# Designing a minibinder against a Paenibacillus DUF2573 protein

The starting design is a 76-residue helical minibinder that lies across the helices of its target, a DUF2573 domain-containing protein from Paenibacillus. Every structure and binding outcome here is predicted by computation, and none has been measured.

Target sequence, possibly a single domain of the protein: MTDNLSASFDALLEKYADLLTGHTDTATVEKVKMWALYNHMHKTMPNLTRHWNNANPEGKAAVRALFEEIKQMNEAHRANEGDEQ

Starting design: QSEPETFSELEEELEELLYALIILGIPKGSPKYKRFEEINSLLVDFNLFYFDNYDKEPVEEAYQRYLAEKRRKRNQ

This is the structural model for those sequences.
């Protein structure tokens, strides 16, 4: 383990990602991190995210696709939870 | 059962639910787990709505519009 602090936060984030999407693989955790950070920035610093979106239309589209993906993973996860219990 | 009335209340409830599920280990199938599923679904859906509509208003006002739209669709 190259960074004990990073490993500790990754464990927390894996639990959160599991609750949100049902997945804990590295790629999914990174998507959840980006989704969470963007939401925090958009809520607290909306002028920054607005400016960035306007200056980066391809980046805006990529973030939207990420938000759609998180939503679809959450919906699939909820459907599986209901069927098993 | 009901949506939180403000986005701040949604965030507070989500934090309490996550603490219960992650730290206290309250199990799947519990009332808190079921409430978490409701709140989490609402958050994910609202975040996409807000992304699409952020240019128009602050987050709390956007949340009020989101709830109004959601309730209107439920009545149709």
């Amino acid at each position: 383990m190259t960074d004990n602090l990073s490993a500790s936060f990754d464990a927390l984030l894996e639990k959160y990602a599991d609750l949100l999407t049902g997945h804990t693989d590295t790629a999914t955790v990174e998507k959840v991190k980006m989704w969470a950070l963007y939401n925090h920035m958009h809520k607290t610093m909306p002028n920054l995210t607005r400016h960035w979106n306007n200056a980066n239309p391809e980046g805006k589209a990529a973030v939207r696709a990420l938000f759609e993906e998180i939503k679809q993973m959450n919906e699939a996860h909820r459907a599986n939870e209901g069927d098993e219990q | 059962q009901s949506e939180p009335e403000t986005f701040s209340e949604l965030e507070e409830e989500l934090e309490e639910l996550l603490y219960a599920l992650i730290i206290l280990g309250i199990p799947k199938g519990s009332p808190k787990y079921k409430r978490f599923e409701e709140i989490n679904s609402l958050l994910v859906d609202f975040n996409l709505f807000y992304f699409d509509n952020y240019d128009k208003e602050p987050v709390e006002e956007a949340y009020q519009r989101y709830l109004a739209e959601k309730r209107r669709k439920r009545n149709q």

The binder's first helix sets L18, L21 and I22 against a target patch made of L12, K15, Y16 and L19. Its second helix makes most of the contacts, running from the target's E81 and R78, past K71 and F67, to R64 and H42. Along it, binder F51 nestles among target Y38, K60, V63, R64 and F67. Each variant is built on the running best, initially this design, and compared with it.

1. True or false: F36→Y + N40→L + Y50→N would cost the binder some of its binding to the target. False; predicted binding is retained, with no clear gain, and the starting design stays. On the second helix, Y36 still rests on target L19 and adds a hydrogen bond to its backbone, while L40 reaches target L20. The smaller N50 only grazes target H42, and binder F7 and V59 lose touch with target K43. Gains and losses may cancel.

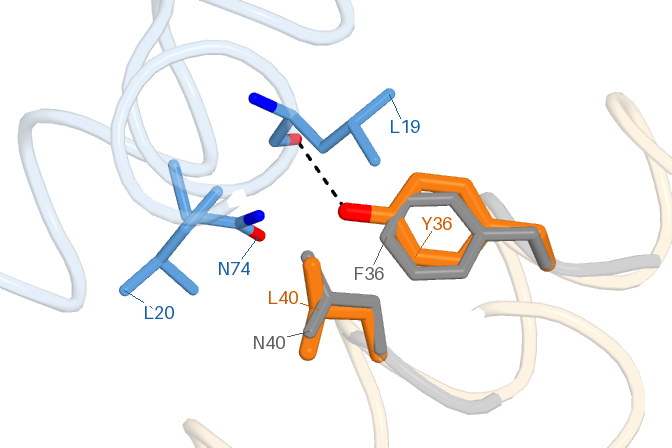
N40→L and F36→Y near target L19, L20 and N74, with old side chains gray, new ones orange and target residues blue. Only one of the repeated predictions is pictured each time, with dashes for its possible hydrogen bonds; the description keeps to bonds found in a majority of the models.

2. Assume L48→Q were introduced. Is binding to the target predicted to drop? Yes, it is, and leucine stays. Binder L48, on the second helix, lies against target R64. Glutamine gives up that contact and hydrogen-bonds to target E68 and K71. Polar groups must shed water to pair up, so these bonds may not repay the loss of leucine's fit.

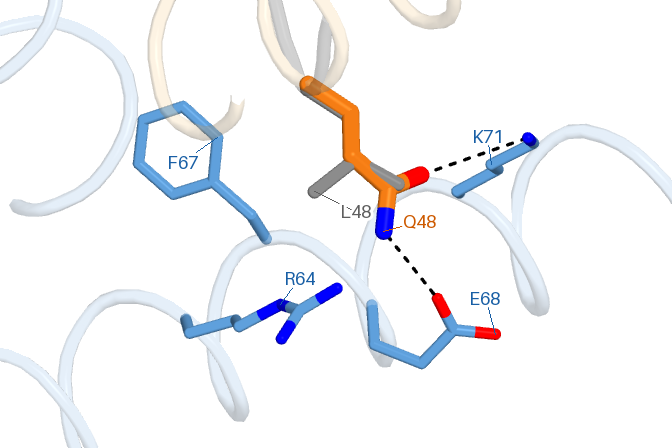
L48→Q with target R64, F67, E68 and K71.

3. Does E37→R + S41→Q + N47→D strengthen or weaken the complex with the target? It strengthens the modelled complex and becomes the running best. All three mutations lie on the second helix. E37 sat near the like-charged target E81, whereas R37 lies against target R78 and E81. Q41 keeps serine's contact with target R78 without its hydrogen bond. D47 still touches target N39 and F67, adding a hydrogen bond to N39 and a salt bridge to target K43, which binder E11 relinquishes. Better charge matching is a plausible cause, though no single mutation can take the credit.

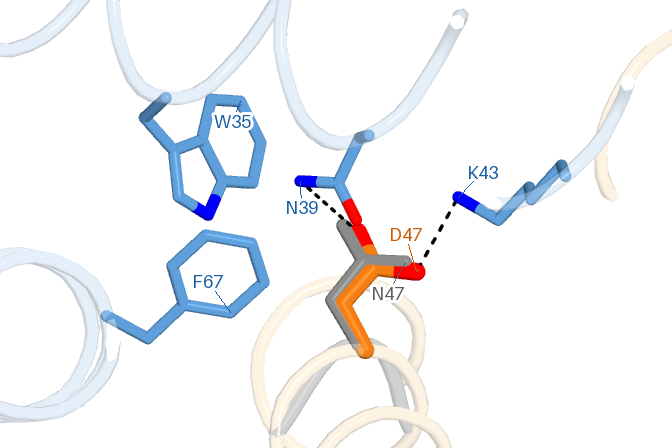
N47→D with target W35, N39, K43 and F67.

4. True or false: the Y33→R + D47→E variant binds the target less tightly than the running best does. True, it is predicted to bind less tightly, and it is dropped. R33 forms a salt bridge with target E81 but sacrifices tyrosine's contact with target L19 and hydrogen bond to target H77. E47 keeps aspartate's charge yet loses its bonds to target N39 and K43, perhaps because it is a carbon too long. Either mutation could be responsible.

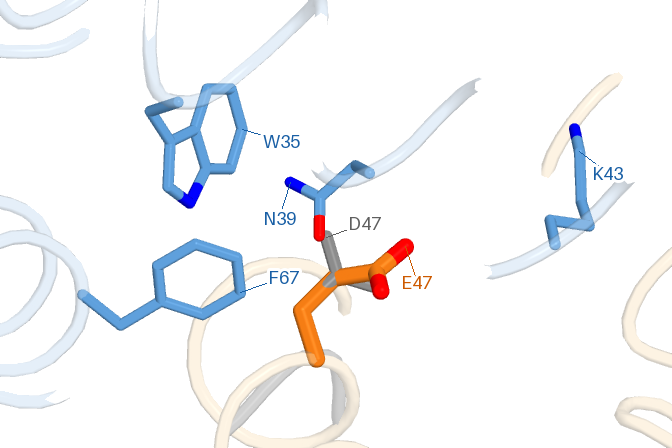
D47→E with target W35, N39, K43 and F67.

5. What is the expected affinity change for the Y50→H + D52→Y variant? A decrease, so neither mutation is kept. Near the end of the second helix, H50 preserves the contacts with target H42 and K43 and gains a backbone hydrogen bond to H42. Y52 leans on target R64 and hydrogen-bonds to target E68, but cannot replace aspartate's salt bridge to R64. Binder L48 also slips off R64, making the disruption around this arginine the likelier cause.

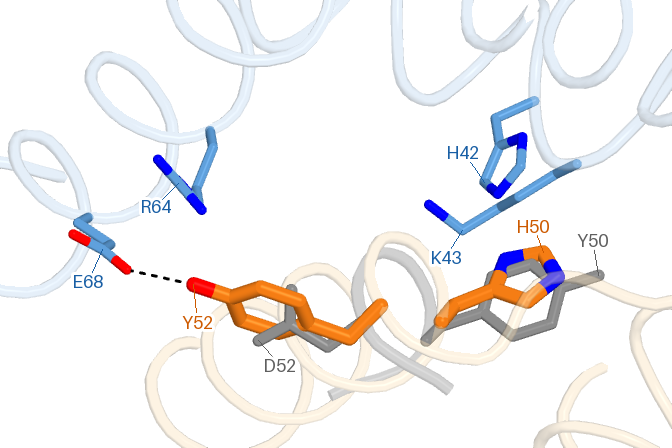
Y50→H and D52→Y with target H42, K43, R64 and E68.

6. True or false: Y54→F would cost the binder some of its binding to the target. False; computed binding holds about level, and the running best is unchanged. In the loop after the second helix, either ring lies against target H42, while the other partner switches from target R50 to N53. The hydroxyl appears to contribute little.

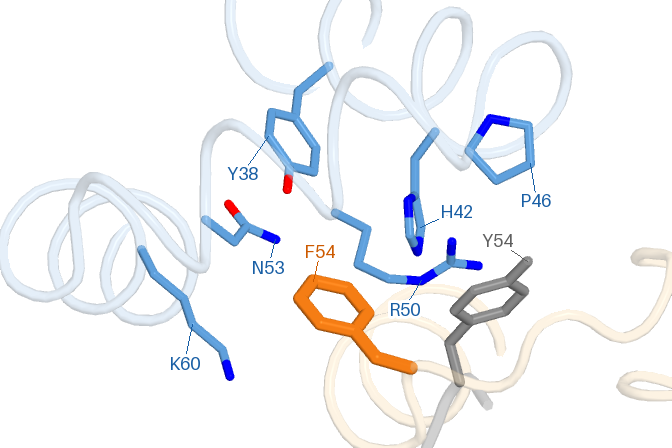
Y54→F with target Y38, H42, P46, R50, N53 and K60.

7. Assume R37→L + E38→R + D47→H were introduced. Is binding to the target predicted to drop? No, it is predicted to stay level, and the mutations are not adopted. L37 contacts target R78, E81 and D83, while position 38 remains at the fringe. H47 keeps the hydrogen bond to target N39 and the contact with F67, and binder E11 takes over the salt bridge to target K43. The charges on R37 and D47 thus seem replaceable, at least in this combination.

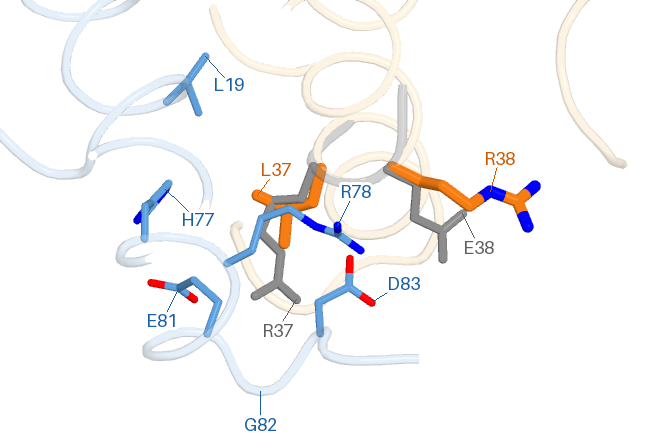
R37→L and E38→R with target L19, H77, R78, E81, G82 and D83.

8. Does Y33→W + D52→Y strengthen or weaken the complex with the target? It weakens the predicted complex and is set aside. The bulkier W33 touches target E81 but loses target L19 and the hydrogen bond to H77. Y52 again forfeits the salt bridge to target R64. Both losses echo earlier variants, which suggests that Y33 and D52 are useful, although neither has been changed alone.

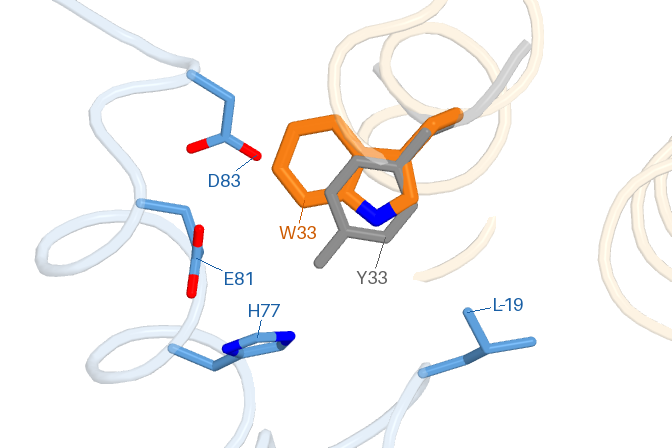
Y33→W with target L19, H77, E81 and D83.

9. True or false: the P58→S variant binds the target less tightly than the running best does. False; it is predicted to bind more tightly and becomes the running best. Position 58, in the loop before the third helix, makes no lasting target contact as either residue. A distant salt bridge appears between binder K34 and target D83. Replacing rigid proline might let the binder settle differently, but the contacts do not really explain the gain.

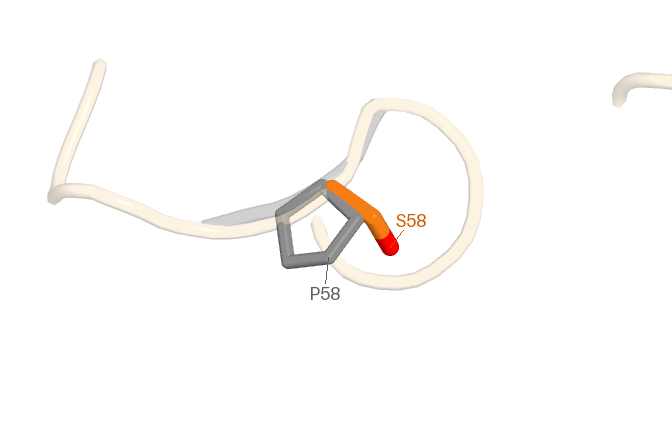
P58→S, with no target residue near enough to be drawn.

10. What is the expected affinity change for the L48→M variant? A decrease, so leucine stays. In the running best, L48 touches target R64 and K71. Methionine keeps R64 but exchanges K71 for F67, and binder N40 loses touch with target L20. Since methionine is also hydrophobic, the site seems to favor leucine's compact, branched shape over a longer, more flexible chain.

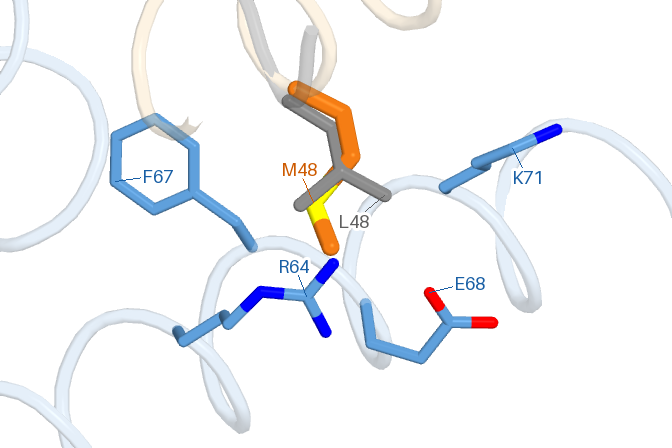
L48→M with target R64, F67, E68 and K71.

11. True or false: I22→Y would cost the binder some of its binding to the target. True, some predicted binding is lost, and the mutation is discarded. On the first helix, I22 fits among target L12, K15 and L19, whereas tyrosine reaches only K15. Binder L18 also parts from target Y16. The large ring probably fits poorly and shifts the helix off this patch.

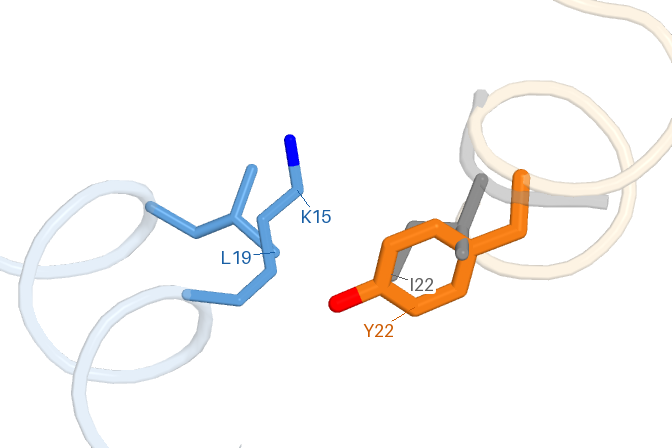
I22→Y with target K15 and L19, the old binder laid onto the new pose.

12. Assume Q41→D were introduced. Is binding to the target predicted to drop? Yes, it is, and glutamine stays. Aspartate retains the hydrogen bond to target N74 and the contact with R78, and adds a salt bridge to R78. However, binder K34 and R37 lose their bridges to target D83, though R37 gains one to E81. The new charge may unsettle its neighbors, but the contacts give no clear verdict.

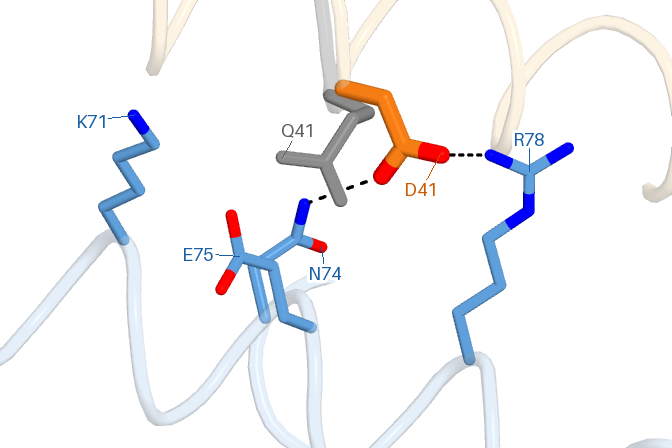
Q41→D with target K71, N74, E75 and R78.

13. Does N40→S + Q41→S strengthen or weaken the complex with the target? It strengthens the modelled complex, and both mutations are carried forward. S40 trades contact with target L20 for a hydrogen bond to target N74. S41, the starting residue restored, gives up glutamine's bond to N74 and only brushes R78. Binder V44 now meets target N74, D45 rests on target K71, and R37 hydrogen-bonds to the backbone of target R78. Smaller side chains may let the second helix seat better, though their separate effects are unknown.

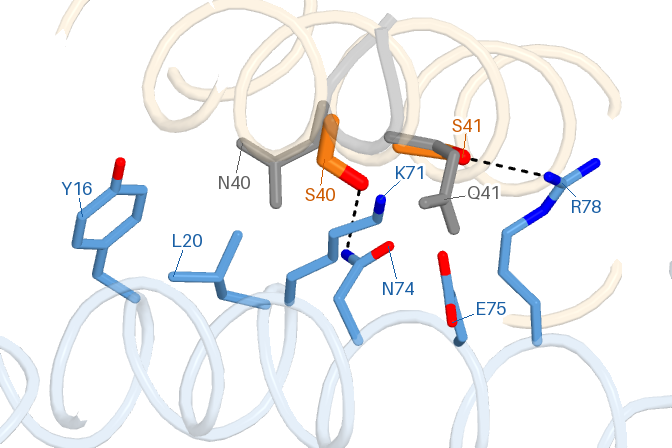
Q41→S and N40→S with target Y16, L20, K71, N74, E75 and R78.

14. True or false: the L21→M + F46→Q variant binds the target less tightly than the running best does. True, the prediction is for looser binding, and neither mutation is kept. M21 still touches target L19, and F46 had only skimmed target K43 before glutamine removed that contact. Binder R37 loses its bond to the backbone of target R78, and Y54 leaves target P46. These modest changes leave the cause uncertain; F46 may help support the binder's own fold.

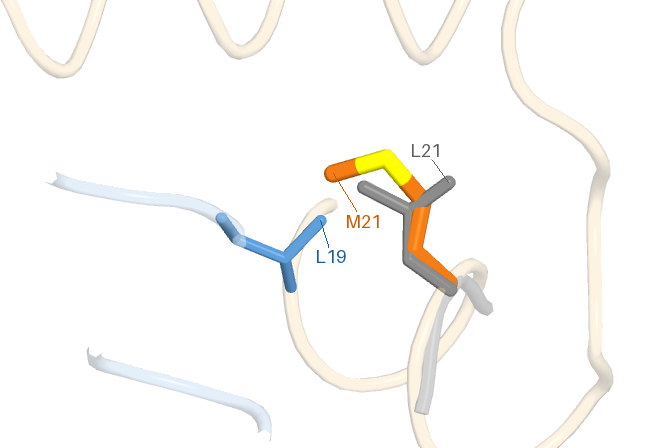
L21→M with target L19.

15. What is the expected affinity change for the L18→D variant? A decrease, so the running best stands. L18, on the first helix, lies against target Y16, while aspartate finds no stable partner. Binder I22 also loses target L12 and K15. A short, charged side chain is likely a poor match for this largely nonpolar patch, and it seems to loosen its neighbor's hold too.

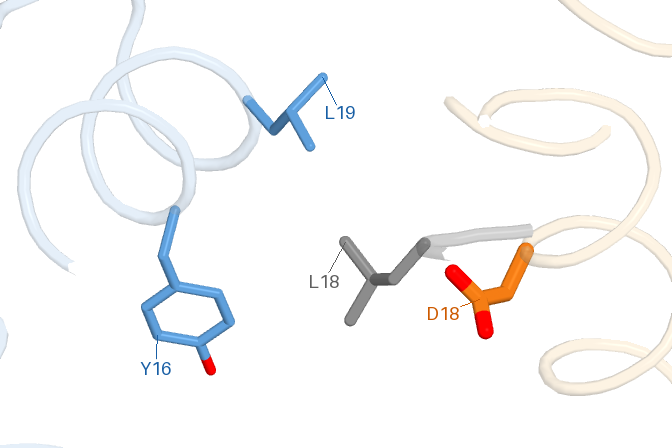
L18→D with target Y16 and L19.

16. True or false: L48→H + V59→T would cost the binder some of its binding to the target. True, computed binding falls, and the variant is dropped. H48 leaves target R64 for F67, E68 and K71, while T59, on the third helix, keeps valine's contact with target K43. Given the other replacements for leucine, position 48 is the likelier cause, though this pair cannot prove it.

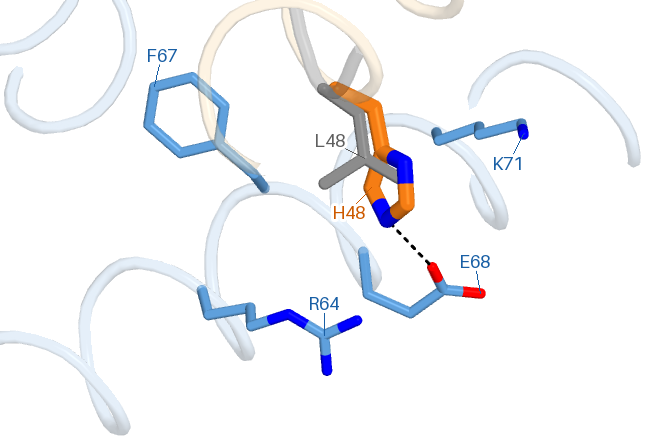
L48→H with target R64, F67, E68 and K71.

The best design overall is variant 13, which differs from the start by E37→R + N40→S + N47→D + P58→S. It is predicted to bind far better than the starting design, with a confidently modelled interface.

Final design: QSEPETFSELEEELEELLYALIILGIPKGSPKYKRFREISSLLVDFDLFYFDNYDKESVEEAYQRYLAEKRRKRNQ

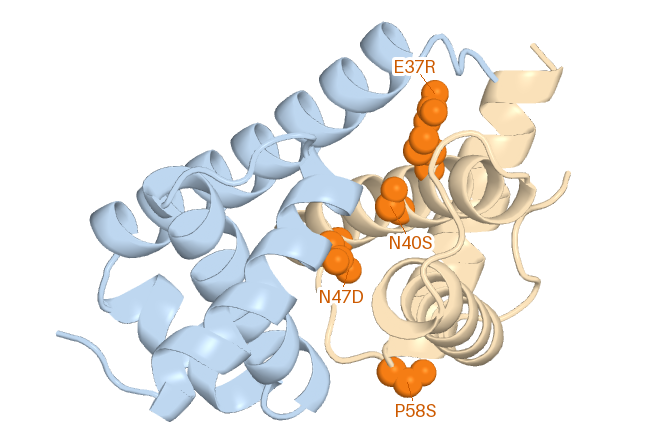
The final complex, with the target pale blue, the binder pale orange and side chains that differ from the start shown as orange spheres.

Against this target, the predictions favor well-fitted aliphatic side chains at three binder positions: L18 against target Y16, I22 among target L12, K15 and L19, and L48 beside target R64. Binder V44 and F51 also contact the target broadly, but were never varied. With less certainty, the predictions favor Y33 for reaching target L19 and H77, and D52 for pairing with target R64.

Elsewhere on the binder, the favored pattern is small, neutral residues at 40 and 41 near target N74, a residue at 47 that hydrogen-bonds to target N39, and no acid at 37 beside target E81. Either tyrosine or phenylalanine serves at 54, and serine is preferred to proline at 58 for unclear reasons. The predictions argue against an acid at 18 or 41, a bulky ring at 22, and replacing L48, even when the change offers a new hydrogen bond or salt bridge.